# Mutations in a minibinder against a MarR family regulator

The target was a MarR family transcriptional regulator from a Gemmatimonadota bacterium.

Target sequence: MDKHRRGELTDRFVSVVDQLNRLMSGGNWVRLRILDLNVHHVNTLQVLNQNGPLRMSTIADHLGSTQSHATNVVKKLVDRKYLNRKSDPDDRRVVICEITAMGKLIADRYMELVTQRATSMAEVWDEEQLESVVACLELFCRDGAASRDRSGSGSG

Starting binder: SDDDEEDEKYMKKLIKKIMKLAKKKDKKARKQLAKLLAPLVKFARKKGKKYRKEAREVLFYVFNAFPD

Backbone model:
């Protein structure tokens, strides 16, 4: 019983830590040194892994960035064979991005690392402390997403 | 202004405490750290964009400094 409740709180904590990492806009604060990828590259892989093929404009929206920046992020991932880029069969002017099998492995490795670190952190807190931290961070991330850098009024 | 200076002083002091605790590996320090995260977030949400940016950076450090 306690194990199930704690598992649910830990899953929520993992999710909110991942959301917090996605809100980092500086790039230089989050580095996957194993892969030489920044937070925007990882976020793009995660979004495509979770949602399937997406248009470039949708990727830009998820990154809270310009389409020019999203294009550069995608270019590196395509060069690395983590994504494929193709035209929409119904509209050849629309670019669709799709994660590859190798890209999925990278995205899964990132989530494994986040999960291990978040779970290790959560283990030192009792259930009340964990619930308080999770609830607090969920509200914080919600506010951050609502005022993200997409409109040029970023939280810095 | 005096209010802005006091807000900055409070935030700086809170971050300093959080950073000291985040560097420690013992369970007592990590439990005390949890008690400071809510005040940090509450203050940042109340005081605006500048403080939310600082809080986000501190929270990121805290969550990435834990794993051993």
């Amino acid at each position: 019983m306690d194990k199930h409740r704690r598992g649910e709180l830990t899953d929520r904590f993992v999710s909110v830590v991942d959301q917090l990492n996605r809100l980092m806009s500086g790039g230089n604060w989050v580095r996957l040194r194993i892969l030489d990828l920044n937070v925007h590259h990882v976020n793009t892989l995660q979004v495509l892994n979770q949602n399937g093929p997406l248009r470039m404009s949708t990727i830009a929206d998820h990154l809270g960035s310009t389409q020019s920046h999203a294009t550069n992020v995608v270019k590196k991932l395509v060069d690395r064979k983590y994504l494929n880029r193709k035209s929409d069969p119904d509209d050849r002017r629309v670019v669709i991005c799709e994660i590859t099998a190798m890209g999925k492995l990278i995205a899964d490795r990132y989530m494994e690392l986040v999960t291990q670190r978040a779970t290790s952190m959560a283990e030192v807190w009792d259930e009340e402390q964990l619930e308080s931290v999770v609830a607090c961070l969920e509200l914080f991330c919600r506010d951050g997403a609502a005022s993200r850098d997409r409109s040029g009024s970023g939280s810095g | 202004s005096d209010d802005d200076e006091e807000d900055e002083k409070y935030m700086k002091k809170l971050i300093k405490k959080i950073m000291k605790l985040a560097k420690k590996k013992d369970k007592k320090a990590r439990k005390q750290l949890a008690k400071l995260l809510a005040p940090l977030v509450k203050f940042a949400r109340k005081k605006g964009k500048k403080y939310r940016k600082e809080a986000r950076e501190v929270l990121f450090y805290v969550f990435n400094a834990f794993p051993d």

All structures and binding effects described here were computed predictions, and none was measured.

Mutant 1. With R30->Y, in the binder's second helix, predicted binding improved. The arginine had rested against target V124, whereas the tyrosine lay against M121, and both made a backbone hydrogen bond to target W125. Binder F66 also picked up target S120 and V124. An uncharged residue may have suited this largely nonpolar patch better than a charged one. The mutant became the incumbent.

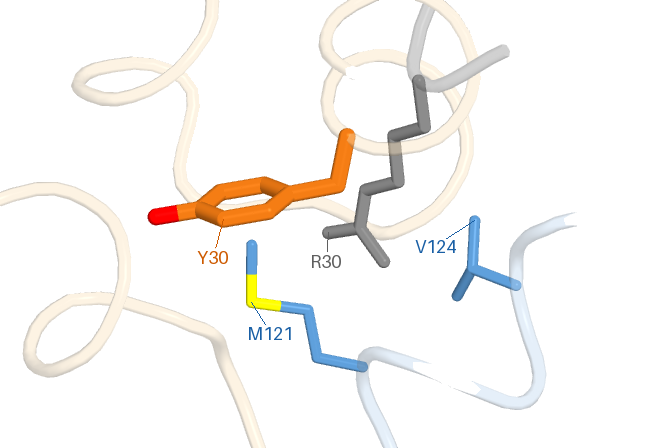
R30->Y beside target M121 and V124, with the old side chain in gray, the new one in orange and target residues in blue. The close-ups each come from a single predicted structure, whose polar contacts are dashed; the discussion ignores those that don't recur across predictions.

Mutant 2. Where K49->P was made, in the third helix, modelled affinity was preserved. The lysine had only grazed target D149, and the proline made no lasting contact. Proline often disrupts a helix, but it seemed to be tolerated at this peripheral site. The incumbent stayed.

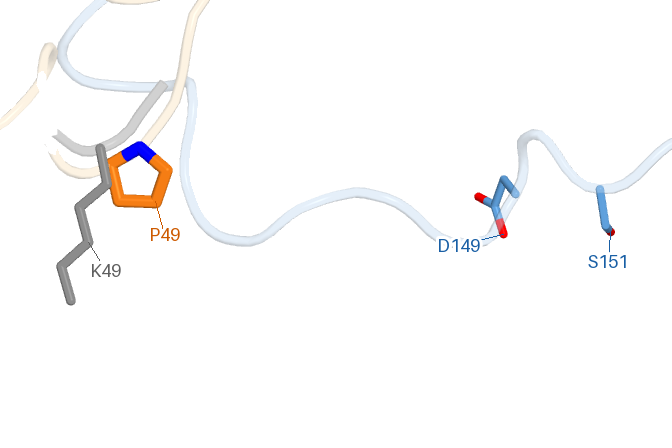
K49->P with target D149 and S151.

Mutant 3. For A38->V, A65->P and P67->A together, the predicted verdict was favorable. In the second helix, A38 had scarcely reached target S132 and C136, while the larger valine packed against both and against V133. In the binder's C-terminal loop, neither A65 nor P67 had held a steady contact. Now P65 lay against target L113, V114 and R117, and A67 brushed V30, R31 and L32.

The pose also shifted. Binder F66 left target S120, M121 and V124, and binder E57 gained a hydrogen bond to target W29. Fuller nonpolar packing was a plausible cause of the gain, but the credit could not be divided among the mutations. All three were carried into the new incumbent.

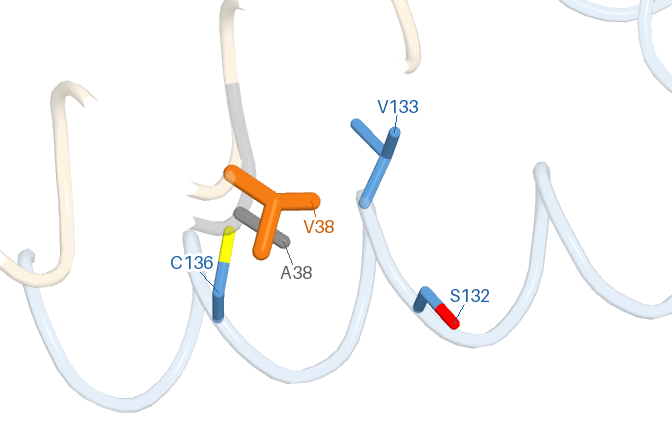
A38->V with target S132, V133 and C136.

Mutant 4. As for K53->E, in the third helix, predicted binding was essentially unaffected. The lysine had just skimmed target G26 and G27, and the glutamate found no steady partner. Charge reversal probably mattered little because the side chain was hardly engaged. The mutation was not kept.

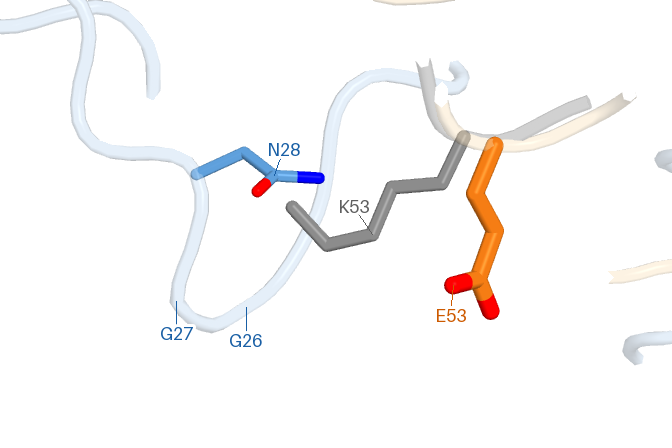
K53->E with target G26, G27 and N28.

Mutant 5. When A34->G was introduced into the second helix, computed affinity held about level. The alanine had packed against target W125 and Q129, whereas glycine offered only a backbone hydrogen bond to Q129. The methyl group thus appeared dispensable, even though glycine usually makes a helix less stable. The incumbent remained.

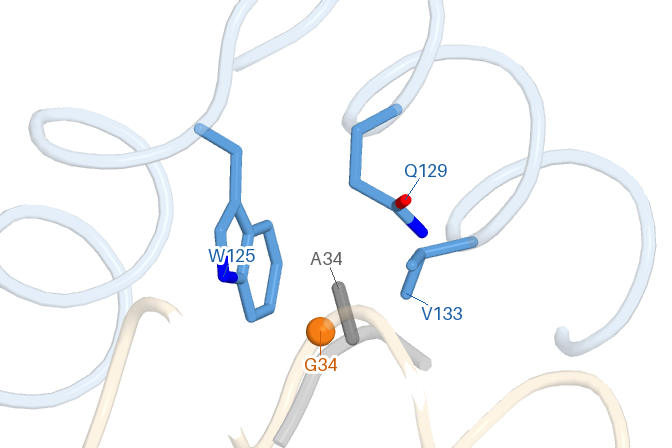
A34->G with target W125, Q129 and V133.

Mutant 6. The predicted verdict on Y30->S was neutral. Serine gave up the tyrosine's packing on target M121, but kept the backbone hydrogen bond to W125 and added another hydrogen bond to that residue. The aromatic ring was apparently not required. The new bond may have compensated, or the earlier gain at this position may have come mainly from removing arginine. Y30 was retained.

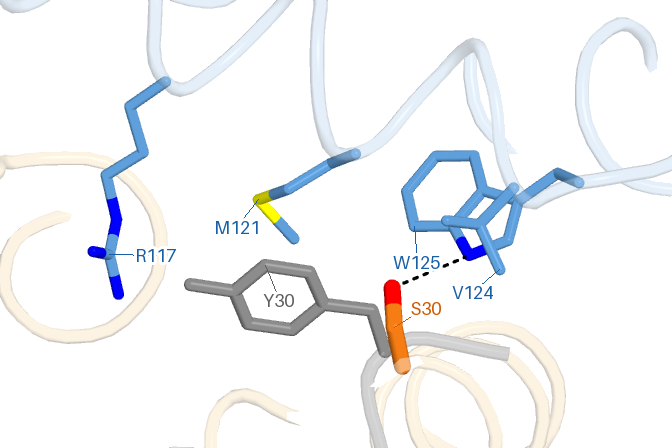
Y30->S with target R117, M121, V124 and W125.

Mutant 7. With F63->Y, in the third helix, predicted binding suffered. The phenylalanine had occupied a hydrophobic pocket formed by target F13, V17, L20, M121 and L137. Tyrosine kept only V17 and L20, and binder M19 and E57 lost contacts elsewhere. A hydroxyl is costly to bury without a partner, and it probably kept the ring from seating fully. The incumbent kept F63.

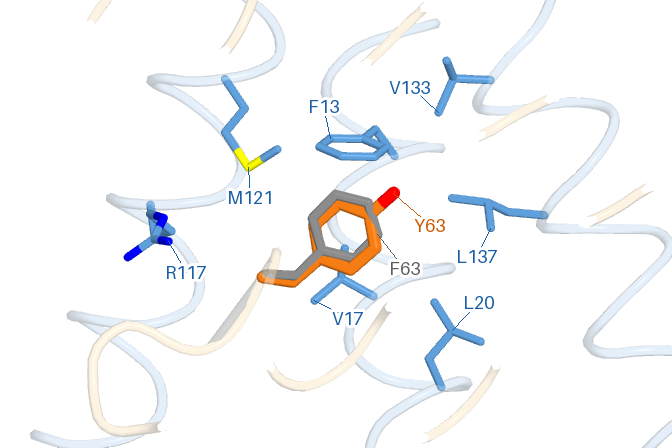
F63->Y with target F13, V17, L20, M121 and L137.

Mutant 8. Where A34->Y was made, modelled affinity was little changed. Like alanine, tyrosine packed against target W125 and Q129, and it added a hydrogen bond to Q129. Since glycine, alanine and tyrosine all fared similarly, the site seemed open enough to accept a large side chain without rewarding it. Alanine stayed.

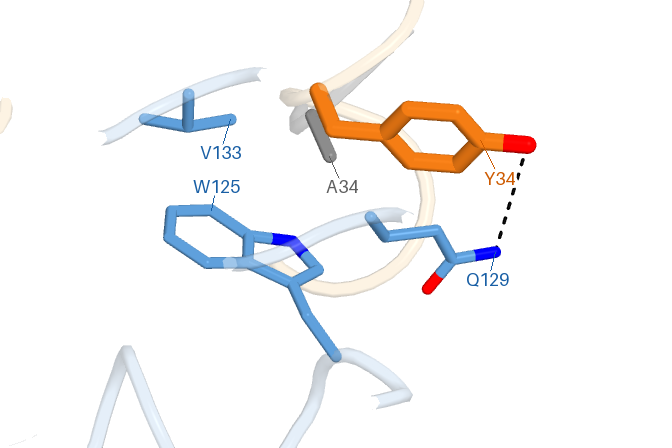
A34->Y with target W125, Q129 and V133.

Mutant 9. For F66->A, in the C-terminal loop, the predicted verdict was unfavorable. In the incumbent, the phenylalanine packed against target I34, Y110 and L113, while its backbone hydrogen-bonded to that of R33. Alanine reached only L32 and Y110. The backbone bond to R33 disappeared, as did one between binder D68 and target R31, and a new salt bridge from D68 to target R117 did not make up the loss. The large ring probably anchored the loop in position for backbone pairing. F66 was retained.

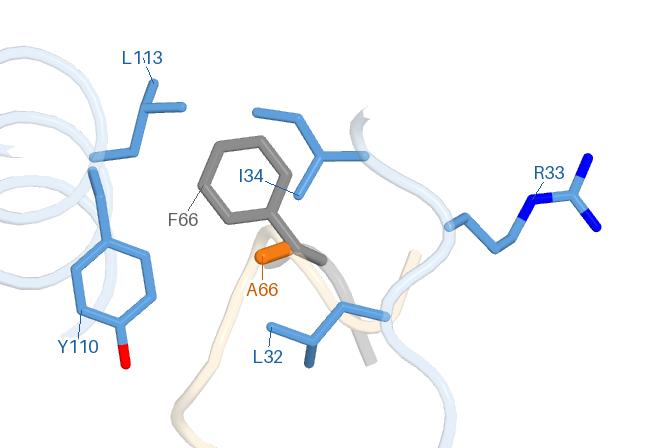
F66->A with target L32, R33, I34, Y110 and L113.

Mutant 10. With N64->D, in the same loop, predicted binding worsened. Both residues packed against and hydrogen-bonded to target Y110, so the direct contacts did not explain the result. Farther away, binder V58 and Y61 lost their hold on target W29 and V30, respectively. One possibility was that a negative charge was harder to shield from water here than a neutral amide. The incumbent was unchanged.

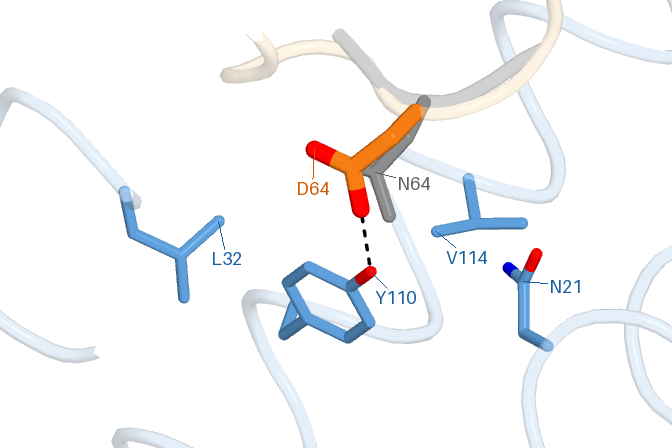
N64->D with target N21, L32, Y110 and V114.

Mutant 11. When F60->Y was made in the third helix, computed affinity was preserved. Either ring packed against target N21, M24, V30, L32 and V39. In contrast to the pocket around binder F63, this site apparently had room for a hydroxyl, although it brought no clear benefit. Phenylalanine was kept.

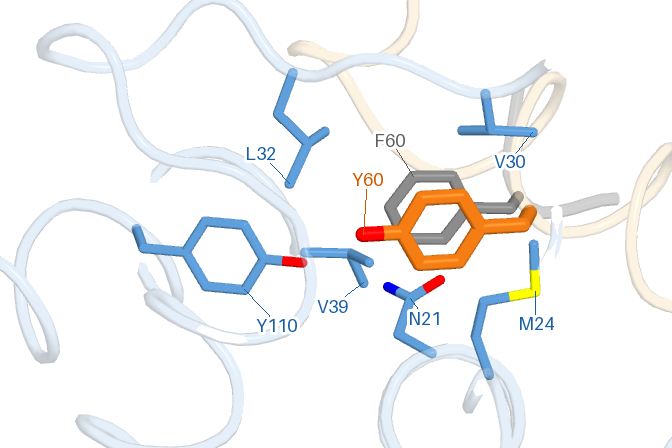
F60->Y with target N21, M24, V30, L32 and V39.

Mutant 12. Taken together, E57->Q, F60->L and F66->M drew an unfavorable prediction. In the third helix, E57 had packed against target M24, G27 and W29 and hydrogen-bonded to W29 and the backbone of N28. Glutamine merely brushed N28 and W29. L60 kept target N21 and M24 but no longer reached V30, L32 or V39. M66 preserved the backbone bond to target R33 and the packing on I34 and Y110, exchanging L113 for L32. A looser grip on the target loop around W29 was a likely cause, though no single mutation could be blamed. None was adopted.

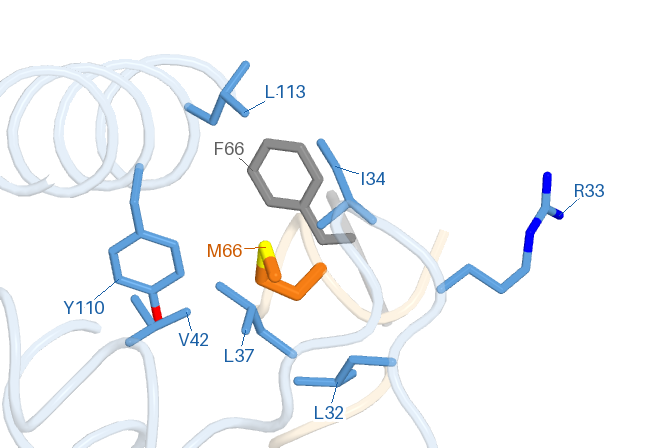
F66->M with target L32, R33, I34, Y110 and L113.

Mutant 13. With V58->I, in the third helix, predicted binding was about the same. Valine had packed against target W29, but isoleucine made no steady contact despite its greater size. Binder M19 also lost its packing on W29, and E57 its hydrogen bond to it. These contacts may have been modest contributors, or were offset by new ones from binder Y30 to target V124 and binder F66 to target L32. The incumbent stood.

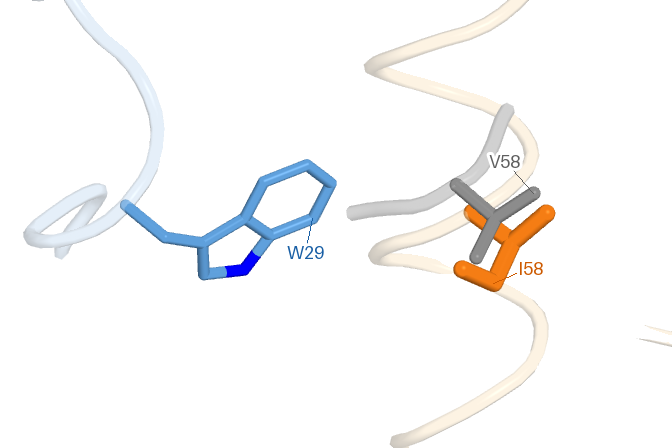
V58->I with target W29.

Mutant 14. Where E57->S, N64->K and F66->I were combined, modelled affinity slipped. The short serine lost the glutamate's hydrogen bonds and only grazed target M24. Lysine gave up the asparagine's bond to target Y110 and made glancing contact with V30 and R117. Isoleucine lost the phenylalanine's packing and its backbone bond to target R33, just skimming L113 and R117. The loss was consistent with the earlier sensitivity of binder positions 64 and 66, but the share of each mutation was unknown. All three were discarded.

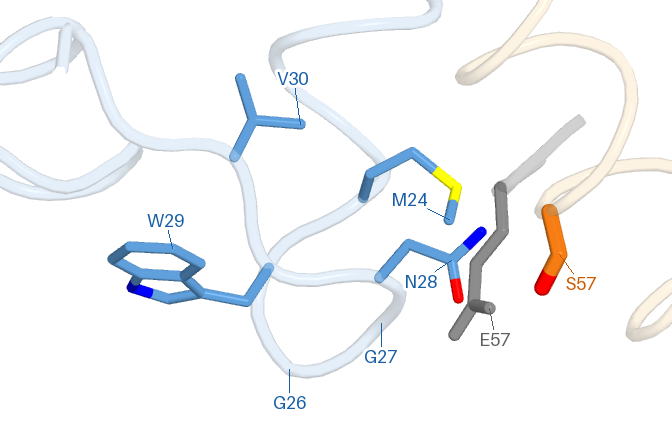
E57->S with target M24, G27, N28 and W29.

Mutant 15. The predicted verdict on R45->A, in the second helix, was neutral. Arginine had packed against target L139 and F140 and formed a salt bridge with D143, whereas alanine made only faint contact with F140. Binder R52, however, gained packing on target D143 and a hydrogen bond to the backbone of F140. It may have stood in for R45, and salt bridges exposed to water often contribute little in any case. R45 stayed.

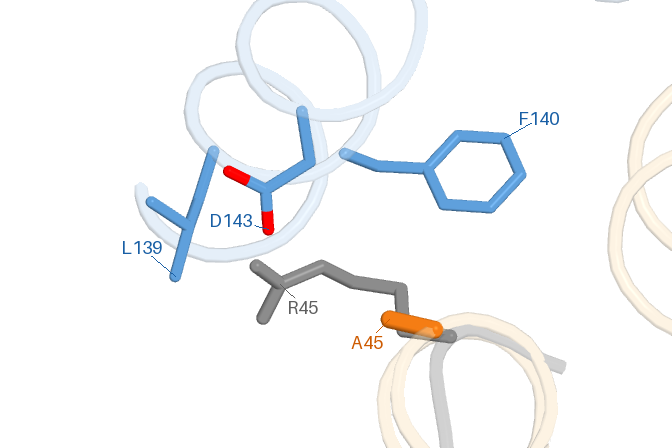
R45->A with target L139, F140 and D143.

Mutant 16. With P65->G, in the C-terminal loop, predicted binding suffered. The proline ring had packed against target L113, V114 and R117, while glycine barely reached R117. Glycine both removed nonpolar surface and freed the backbone, and either effect could have weakened the loop's hold. This supported a role for proline in the gain of mutant 3, without establishing its advantage over the original alanine. P65 was retained.

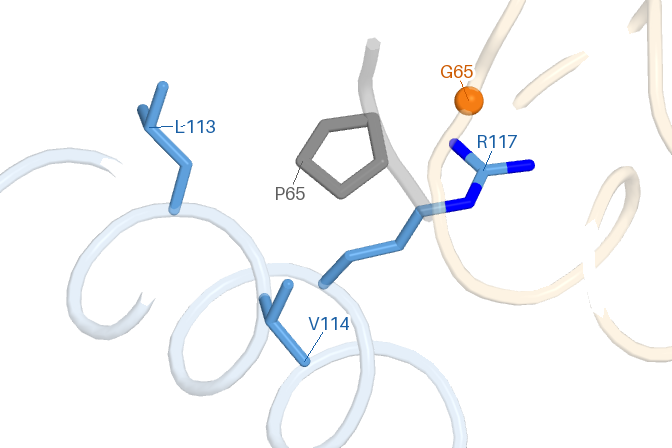
P65->G with target L113, V114 and R117.

The best design overall was mutant 3, which carried R30->Y, A38->V, A65->P and P67->A. It was predicted to bind far better than the starting design, and its interface was modelled with confidence.

Final binder: SDDDEEDEKYMKKLIKKIMKLAKKKDKKAYKQLAKLLVPLVKFARKKGKKYRKEAREVLFYVFNPFAD

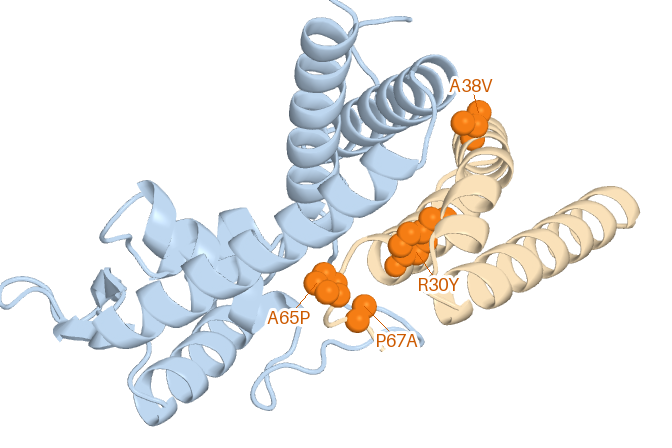
The final complex, with the target in pale blue, the binder in pale orange and the side chains that differ from the start as orange spheres.

The predictions favored a largely hydrophobic interface, held by the binder's third helix and the loop after it. The clearest preferences were for phenylalanine at binder position 63, in the pocket of target F13, V17, L20, M121 and L137, and for a bulky residue such as phenylalanine at 66, against target I34, Y110 and L113. Between them, the predictions favored neutral asparagine at 64, bonded to target Y110, and proline at 65, against target L113, V114 and R117. Binder position 60 accepted either phenylalanine or tyrosine. Binder V38, against target S132, V133 and C136, and E57, bonded to target N28 and W29, belonged to the best design, but neither was tested alone.

At binder position 30, tyrosine was favored over arginine, and serine did about as well as tyrosine. Positions 34, 45, 49, 53 and 58 tolerated the substitutions tried, and an extra hydrogen bond at 34 brought no predicted gain. The changes to avoid, according to the predictions, were a hydroxyl on the ring at 63, a negative charge at 64, glycine at 65, a small side chain at 66, and combinations that loosened the contacts of 57 and 66 along with those of 60 or 64.